# Minibinder swaps against Clostridium NrdH-redoxin

The target was NrdH-redoxin from Clostridium.

Target sequence: MVKVYSTPTCPWCVKAKSYLKSQNIEFEDLNVQEDLKAREEMLNLSKQSGVPVINVDGNIVVGFDKPAIDNLLLNK

Starting binder sequence: PSERERAFARLDRIADYILDRGAESSEAAMRFFALLAYVLDNPLSDAEFRRTVREMLRAAREVEAELNQ

The predicted pose of the binder on its target:
Amino acid sequence: MVKVYSTPTCPWCVKAKSYLKSQNIEFEDLNVQEDLKAREEMLNLSKQSGVPVINVDGNIVVGFDKPAIDNLLLNK
Amino acid sequence: PSERERAFARLDRIADYILDRGAESSEAAMRFFALLAYVLDNPLSDAEFRRTVREMLRAAREVEAELNQ
């Protein structure tokens, strides 16, 4: 399960989602501007308040770190 | 790859272009990213998808024009 903590107009958030879509990877988009529960989850998991935060099966990536994301998606 | 998959690949490369240039805060770039977010979040008919992509490409050309000044 891949989750993306984002805000709707954050360019790096949109880039992260666009990349995942281009790779045919399903993800849940969690809008931390509107969903306070999602924001609390993001803060607890990443220990910081910036977006995007990407959770790949419990592995937390802060920001759009493509090499880290690729490594997690290729590692089983 | 499908027609939509190829379109998304192209849009992703345009997003890279805008971000690599540091242009993401311009008004045209913000419209590009807002439309991209809309396409990613909503199931669109083929007509709606193509129309939206045309608008995104127009916004991308505006960003390019701004960078060439």

All structures here were modeled, so every effect on binding is a prediction rather than a measurement.

## Around the target's helix, from Val14 toward Asn24

The first design, L36Y/L40T, was predicted to weaken binding. In the binder's second helix, Leu36 had rested against target Val14, and Leu40 had lain along target Lys17, Ser18 and Lys21. The variant could not be placed reliably on the target. Both swaps put a hydroxyl where a nonpolar side chain had been, which may have spoiled the fit, but their effects could not be separated.

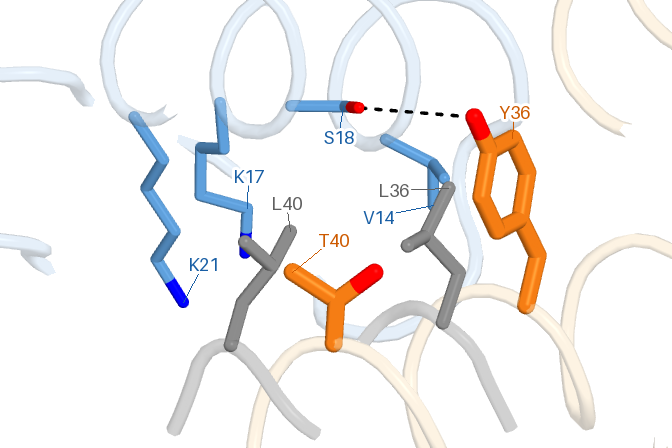
L36Y/L40T beside target Val14, Lys17, Ser18 and Lys21, with old side chains in gray, new ones in orange and target residues in blue. Here and below, any dashes link polar atoms that lie close in one sampled model; the text follows the consensus of the predictions, so the two can differ.

E5I, in the binder's first helix, left predicted binding about the same. Glu5 had no consistent partner, whereas isoleucine reached target Ser22 and Asn24. Binder Phe8 also gained target Ser22, and binder Asp12 gained target Lys15 and Tyr19 as packing partners, while binder Leu40 lost Ser18. A greasy side chain against polar residues apparently offered little, and the parent sequence was kept.

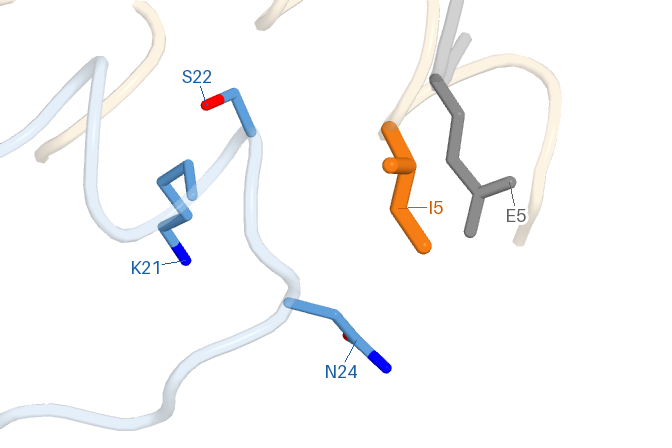
E5I with target Lys21, Ser22 and Asn24.

L40Y ranked lower than the parent sequence. Leucine's contacts with target Lys17, Ser18 and Lys21 gave way to an uncertain binding mode. The hydrocarbon stems of lysines can make a good seat for leucine, and a long, rigid phenol may have fitted it poorly.

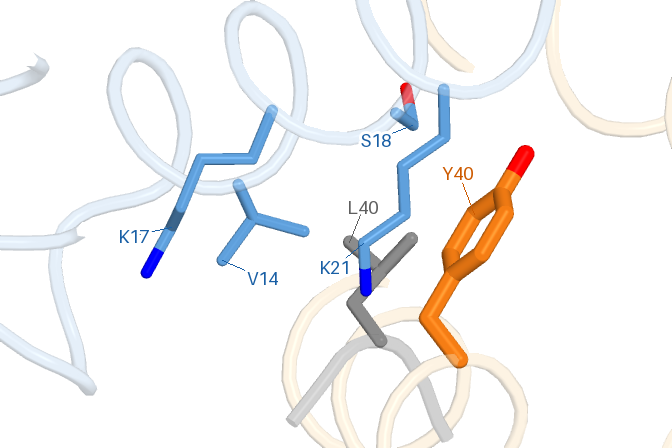
L40Y with target Val14, Lys17, Ser18 and Lys21.

## The target's Pro8 loop and nearby helix

With A37R, the ranking was essentially unchanged. Ala37, in the binder's second helix, had only grazed target Pro8 and Val14. Arginine leaned on both and hydrogen-bonded to the Pro8 backbone. The cost of ordering a long, charged side chain may have offset those gains, and the swap was not retained.

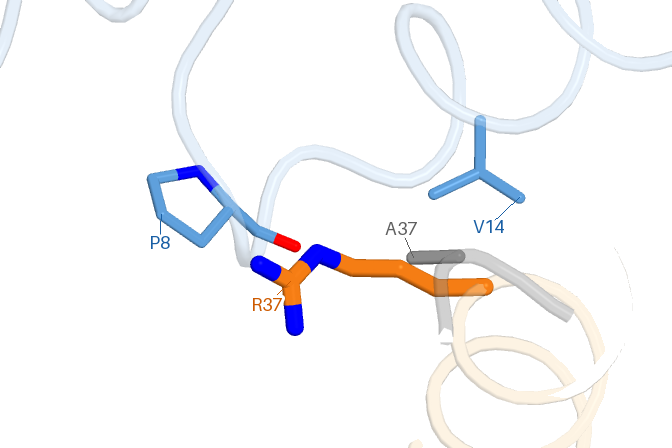
A37R with target Pro8 and Val14.

L19W/D41E was predicted to bind far worse. Leu19, in the binder's first helix, had nestled against target Trp12 and Lys15, while binder Asp41 sat near the like charge of target Asp29. No dependable pose emerged. The indole may have been too bulky, and glutamate preserved the negative charge, but neither swap was tested alone.

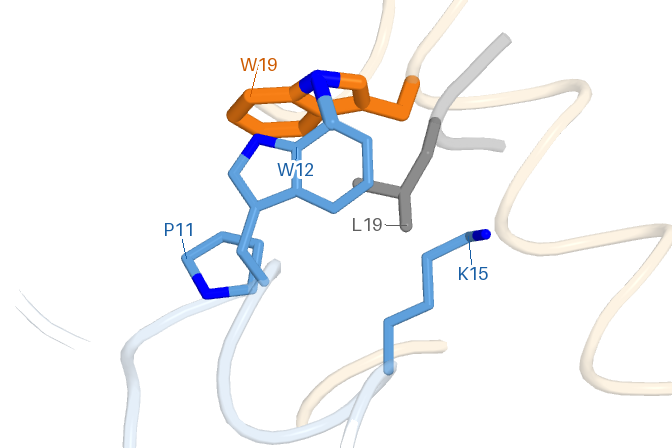
L19W with target Pro11, Trp12 and Lys15.

A37P/L40P was inferior by the score. Binder Ala37 had brushed target Pro8 and Val14, and Leu40 had covered target Lys17, Ser18 and Lys21; with the prolines, the placement became unreliable. Proline lacks the amide hydrogen that helical bonding needs, so the pair probably distorted the second helix.

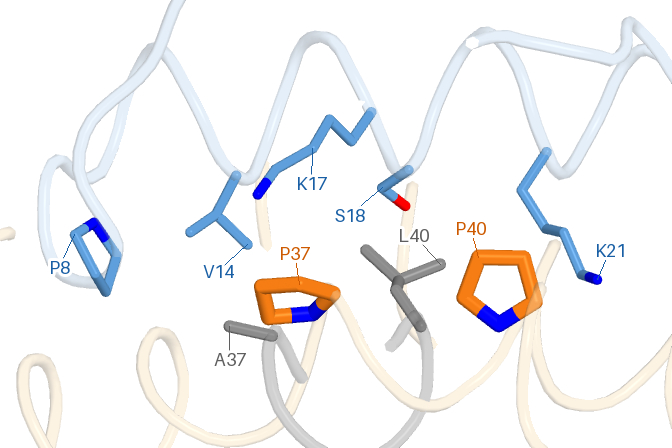
A37P/L40P, laid onto the earlier design's pose, with target Pro8, Val14, Lys17, Ser18 and Lys21.

## Opposite the target's Asp29

D41S was predicted to strengthen binding. The swap removed the binder carboxylate near Asp29, which lies on a target strand. Serine made no lasting contact in this model, so relief of charge repulsion was the likeliest explanation. Binder Asp12 also picked up a hydrogen bond to the backbone of target Tyr19. This design became the parent sequence.

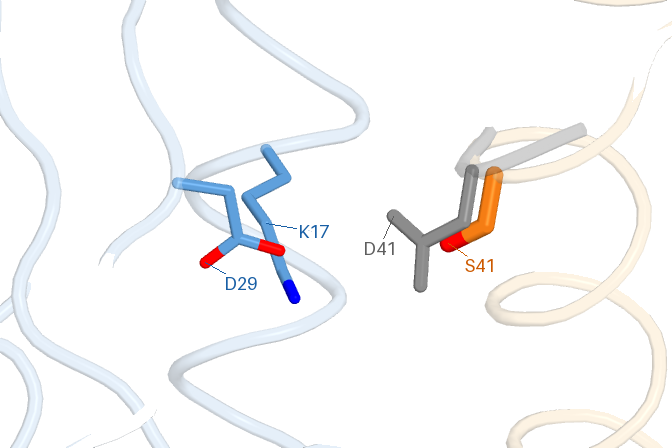
D41S with target Lys17 and Asp29.

## The binder's first helix

A15L made no appreciable difference to the ranking. Binder Ala15 had scarcely reached target Lys15, while leucine settled against both Val14 and Lys15. Binder Phe33, however, lost its contact with Val14, so the design may have merely traded one nonpolar contact for another. The parent sequence stayed as it was.

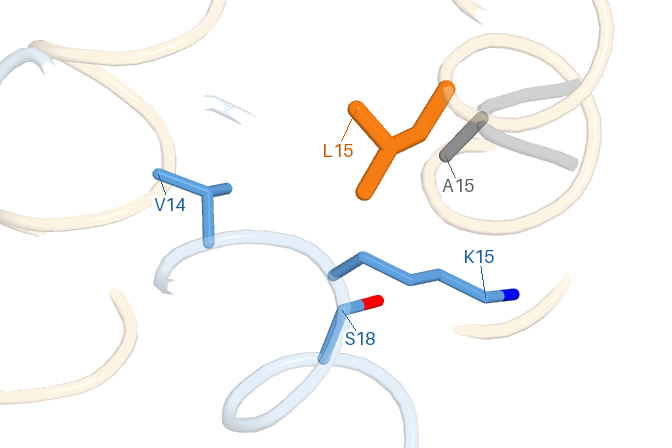
A15L with target Val14, Lys15 and Ser18.

D12E/A15I was predicted to diminish binding. Like binder Asp12, glutamate formed a salt bridge with target Lys15 and hydrogen bonds to Ser18 and the Tyr19 backbone, though its packing shifted from Tyr19 to Ser18. Isoleucine made firmer contact with target Lys15 than alanine had. These contacts did not explain the decline; glutamate's extra flexibility and isoleucine's branching near the backbone were both possible costs.

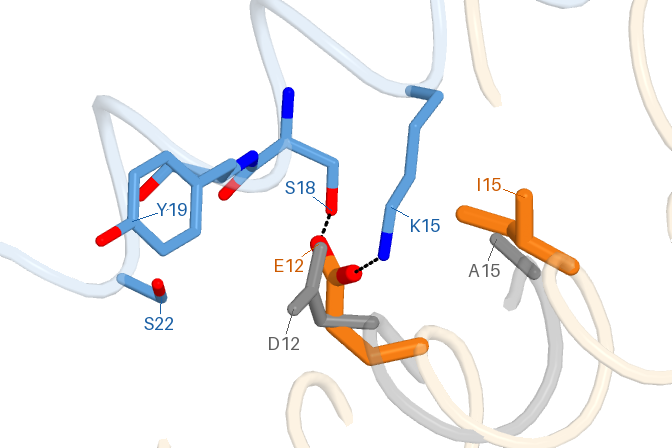
D12E/A15I with target Lys15, Ser18, Tyr19 and Ser22.

The F8H/D16N design ranked lower. Binder Phe8 had lain against target Lys21, but histidine found no regular partner. Binder Asp16's salt bridge with target Lys15 became a neutral hydrogen bond from asparagine, and binder Asp12 lost its bond to the target's Tyr19 backbone. Either the lost nonpolar cover or the lost charge pair could have been responsible.

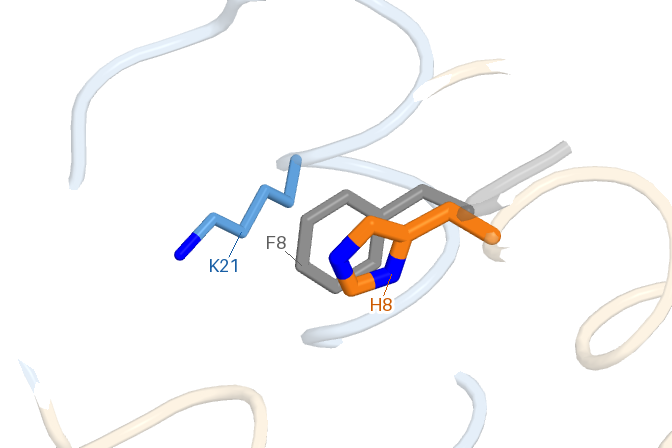
F8H with target Lys21.

## The target's Val14 and neighboring surface

L36I was predicted to weaken binding sharply. Binder Leu36 had sat against target Val14, and its isomer yielded no trustworthy pose. Since the two residues are similarly hydrophobic, shape was the probable cause: isoleucine branches right beside the backbone, where it can crowd a close-fitting helix.

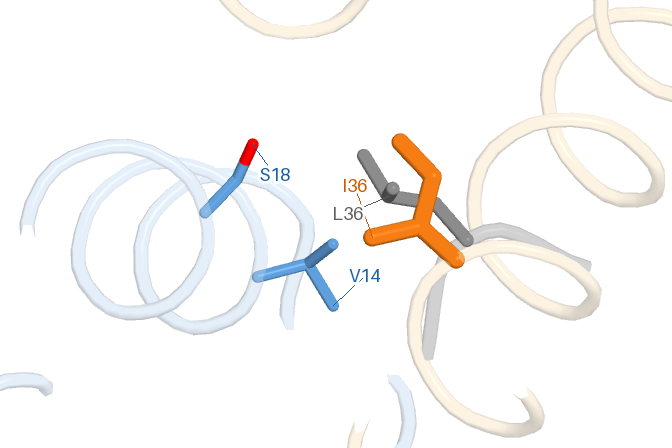
L36I with target Val14 and Ser18.

A37K was far inferior by the score. Alanine's light touch on target Pro8 and Val14 was replaced by an unresolved binding mode. Length and positive charge alone could not account for this, because arginine had been tolerated, albeit in the earlier parent sequence with Asp41. Lysine may have been less able to make arginine's backbone hydrogen bond.

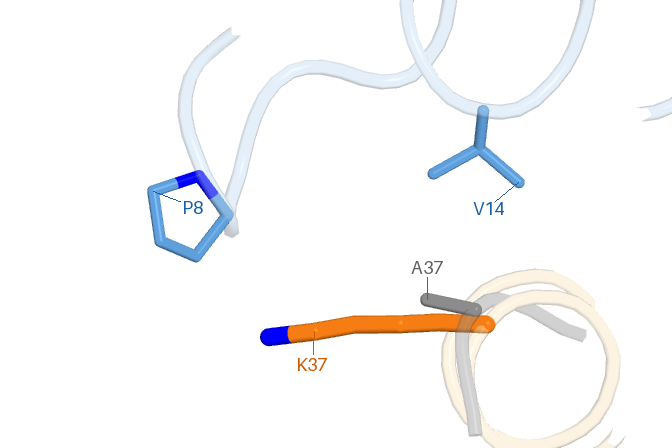
A37K with target Pro8 and Val14.

Predicted binding was much worse with E5S/D12L. Binder Glu5 had only skimmed target Asn24, whereas binder Asp12 had paired with target Lys15 and hydrogen-bonded to Ser18 and the Tyr19 backbone. The variant had no well-defined placement. Leucine can make none of those polar interactions, which made it the likelier culprit, although it was not isolated.

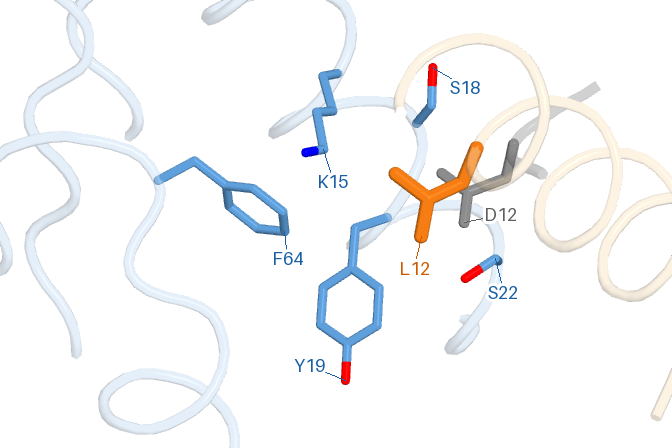
D12L with target Lys15, Ser18, Tyr19, Ser22 and Phe64.

A37G was predicted to boost binding. Alanine had been in marginal contact with target Pro8 and Val14, and glycine kept only a faint touch on Val14. No new contact explained the gain. Glycine usually costs helix stability, but losing the methyl may have eased the helix's approach, while a flexible arginine had perhaps found its own way to fit. Gly37 joined Ser41 in the parent sequence.

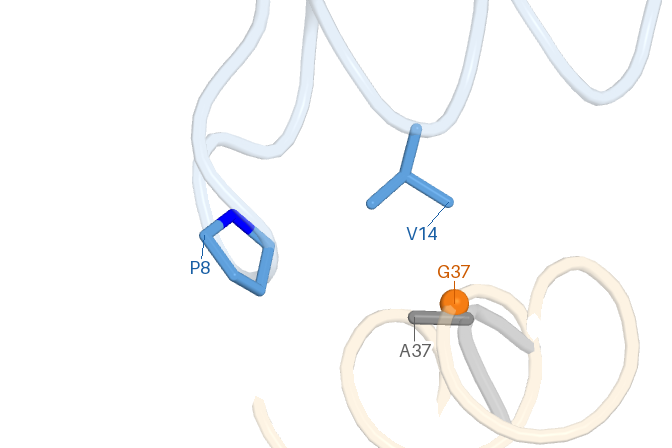
A37G with target Pro8 and Val14.

## Around the target's Pro11 and Val14

E24M/T52I ranked below the parent sequence. At binder loop position 24, methionine contacted target Pro11 just as glutamate had. Position 52, in the binder's third helix, made no sustained target contact with either side chain. The contacts offered no explanation, though both swaps exchanged polar groups for nonpolar ones at sites that may have been exposed to water.

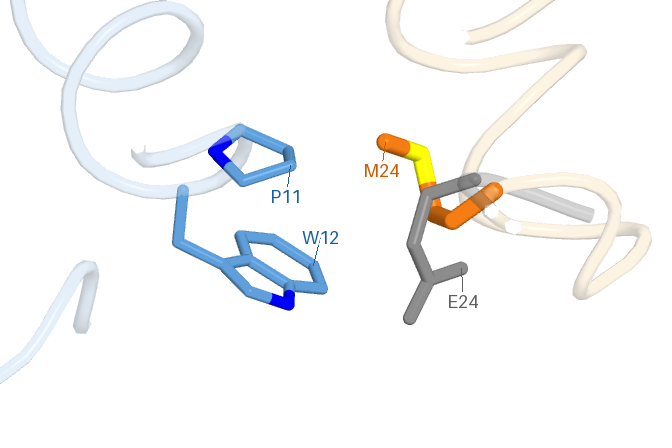
E24M with target Pro11 and Trp12.

L36F/G37A was about level by the score. Phenylalanine kept leucine's contact with target Val14, and the restored alanine lightly met target Pro8, Val14 and Lys17. Binder Ser41 gained a hydrogen bond to target Asp29, while binder Asp12 lost target Ser22 and its bond to the Tyr19 backbone. Position 36 could evidently hold a nonpolar ring in this setting, but neither swap was carried forward.

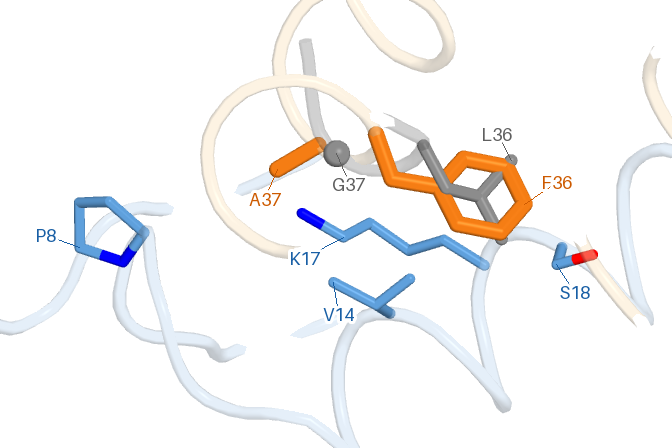
L36F/G37A with target Pro8, Val14, Lys17 and Ser18.

A15L/E64Y was predicted to bind far better. Binder Leu15 again lay against target Val14 and Lys15, where alanine had hardly reached Lys15. Position 64, in the binder's third helix, had no persistent target contact before or after. Elsewhere, binder Leu19 moved from target Lys15 to Pro11, binder Met30 and Phe33 gained target Thr9, and binder Asp12 gave up target Ser22 and the Tyr19 backbone bond.

The pattern suggested that the binder had settled toward the target's Thr9 loop. Because A15L alone had been neutral before Gly37 arrived, the gain could have reflected cooperation with that glycine, an indirect effect of Tyr64, or both. Both swaps entered the parent sequence.

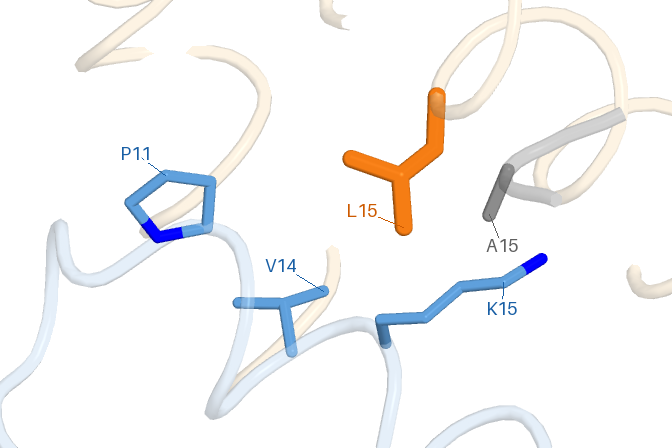
A15L with target Pro11, Val14 and Lys15.

## The target's Thr9 loop

F33Q/A34R, in the binder's second helix, was predicted to diminish binding greatly. Phe33 had covered target Thr9 and Pro11; glutamine kept Pro11 and hydrogen-bonded to the Thr9 backbone. Arginine leaned on Thr9, where alanine had only brushed Pro8 and Thr9. Binder Leu19 also regained target Lys15, and binder Glu24 drew closer to Pro11. These additions apparently could not make up for losing the aromatic face, accommodating arginine, or both.

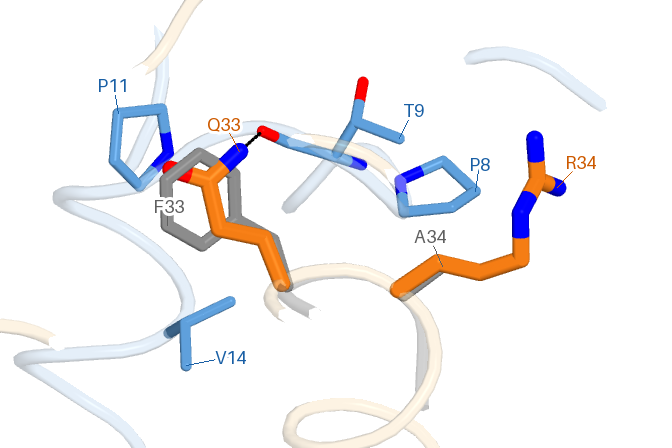
F33Q/A34R with target Pro8, Thr9, Pro11 and Val14.

E24I/A34F ranked lower. Isoleucine in the binder's loop pressed against target Pro11, which glutamate had only just reached. Phenylalanine turned alanine's glancing contacts with target Pro8 and Thr9 into firm contact with Pro8, and binder Leu19 regained target Lys15. The extra packing left the decline unexplained, though added bulk may have disturbed the fit. The parent sequence was retained.

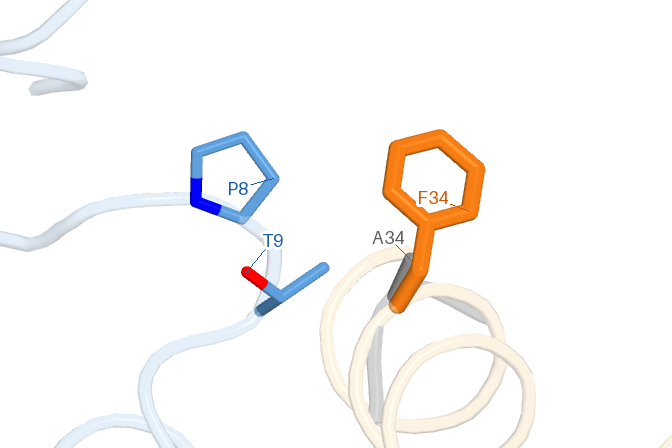
A34F with target Pro8 and Thr9.

## The resulting interface

The best design overall carried A15L/A37G/D41S/E64Y. It was predicted to bind far better than the starting design, and its interface was modeled with confidence.

Final binder sequence: PSERERAFARLDRILDYILDRGAESSEAAMRFFALLGYVLSNPLSDAEFRRTVREMLRAAREVYAELNQ

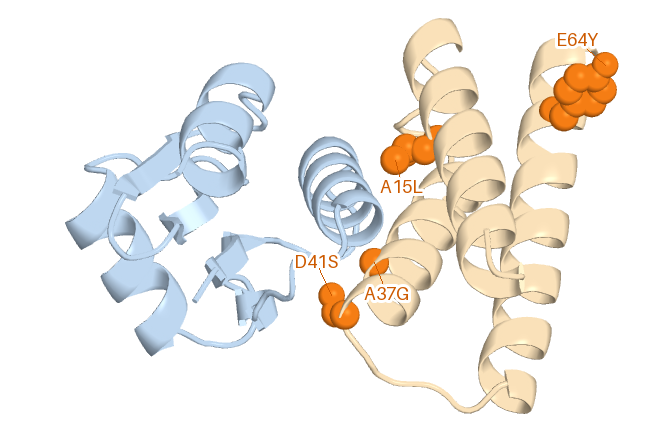
The final complex, with the target in pale blue, the binder in pale orange and side chains that differ from the start as orange spheres.

## What this target wants from a binder

The predictions favored well-fitted nonpolar side chains along the target's surface from Thr9 to Lys21. In the binder's first helix, Phe8 met target Lys21, Leu15 met Val14 and Lys15, and Leu19 met Pro11 and Trp12. In its second, Met30 met target Thr9, Phe33 met Thr9 and Pro11, Leu36 met Val14, and Leu40 spanned Lys17, Ser18 and Lys21.

The models also favored aspartates at binder positions 12 and 16, both paired with target Lys15, with Asp12 also bonding to Ser18. Opposite target Asp29 they preferred a small, neutral residue to an acid, and binder Ser41 hydrogen-bonded to it in the final model. Glycine did best at binder position 37. Tyr64 belonged to the best design, but its contribution was unresolved.

The clearest binder swaps to avoid were isoleucine at 36, lysine at 37 and tyrosine at 40, each predicted to hurt on its own. Paired swaps also argued, less directly, against prolines in the second helix, polar replacements for Phe8 or Phe33, loss of the acids at 12 and 16, tryptophan at 19, nonpolar residues at 24 and bulk at 34. Added contacts often brought no predicted benefit, while removing a repulsive charge or a single methyl did.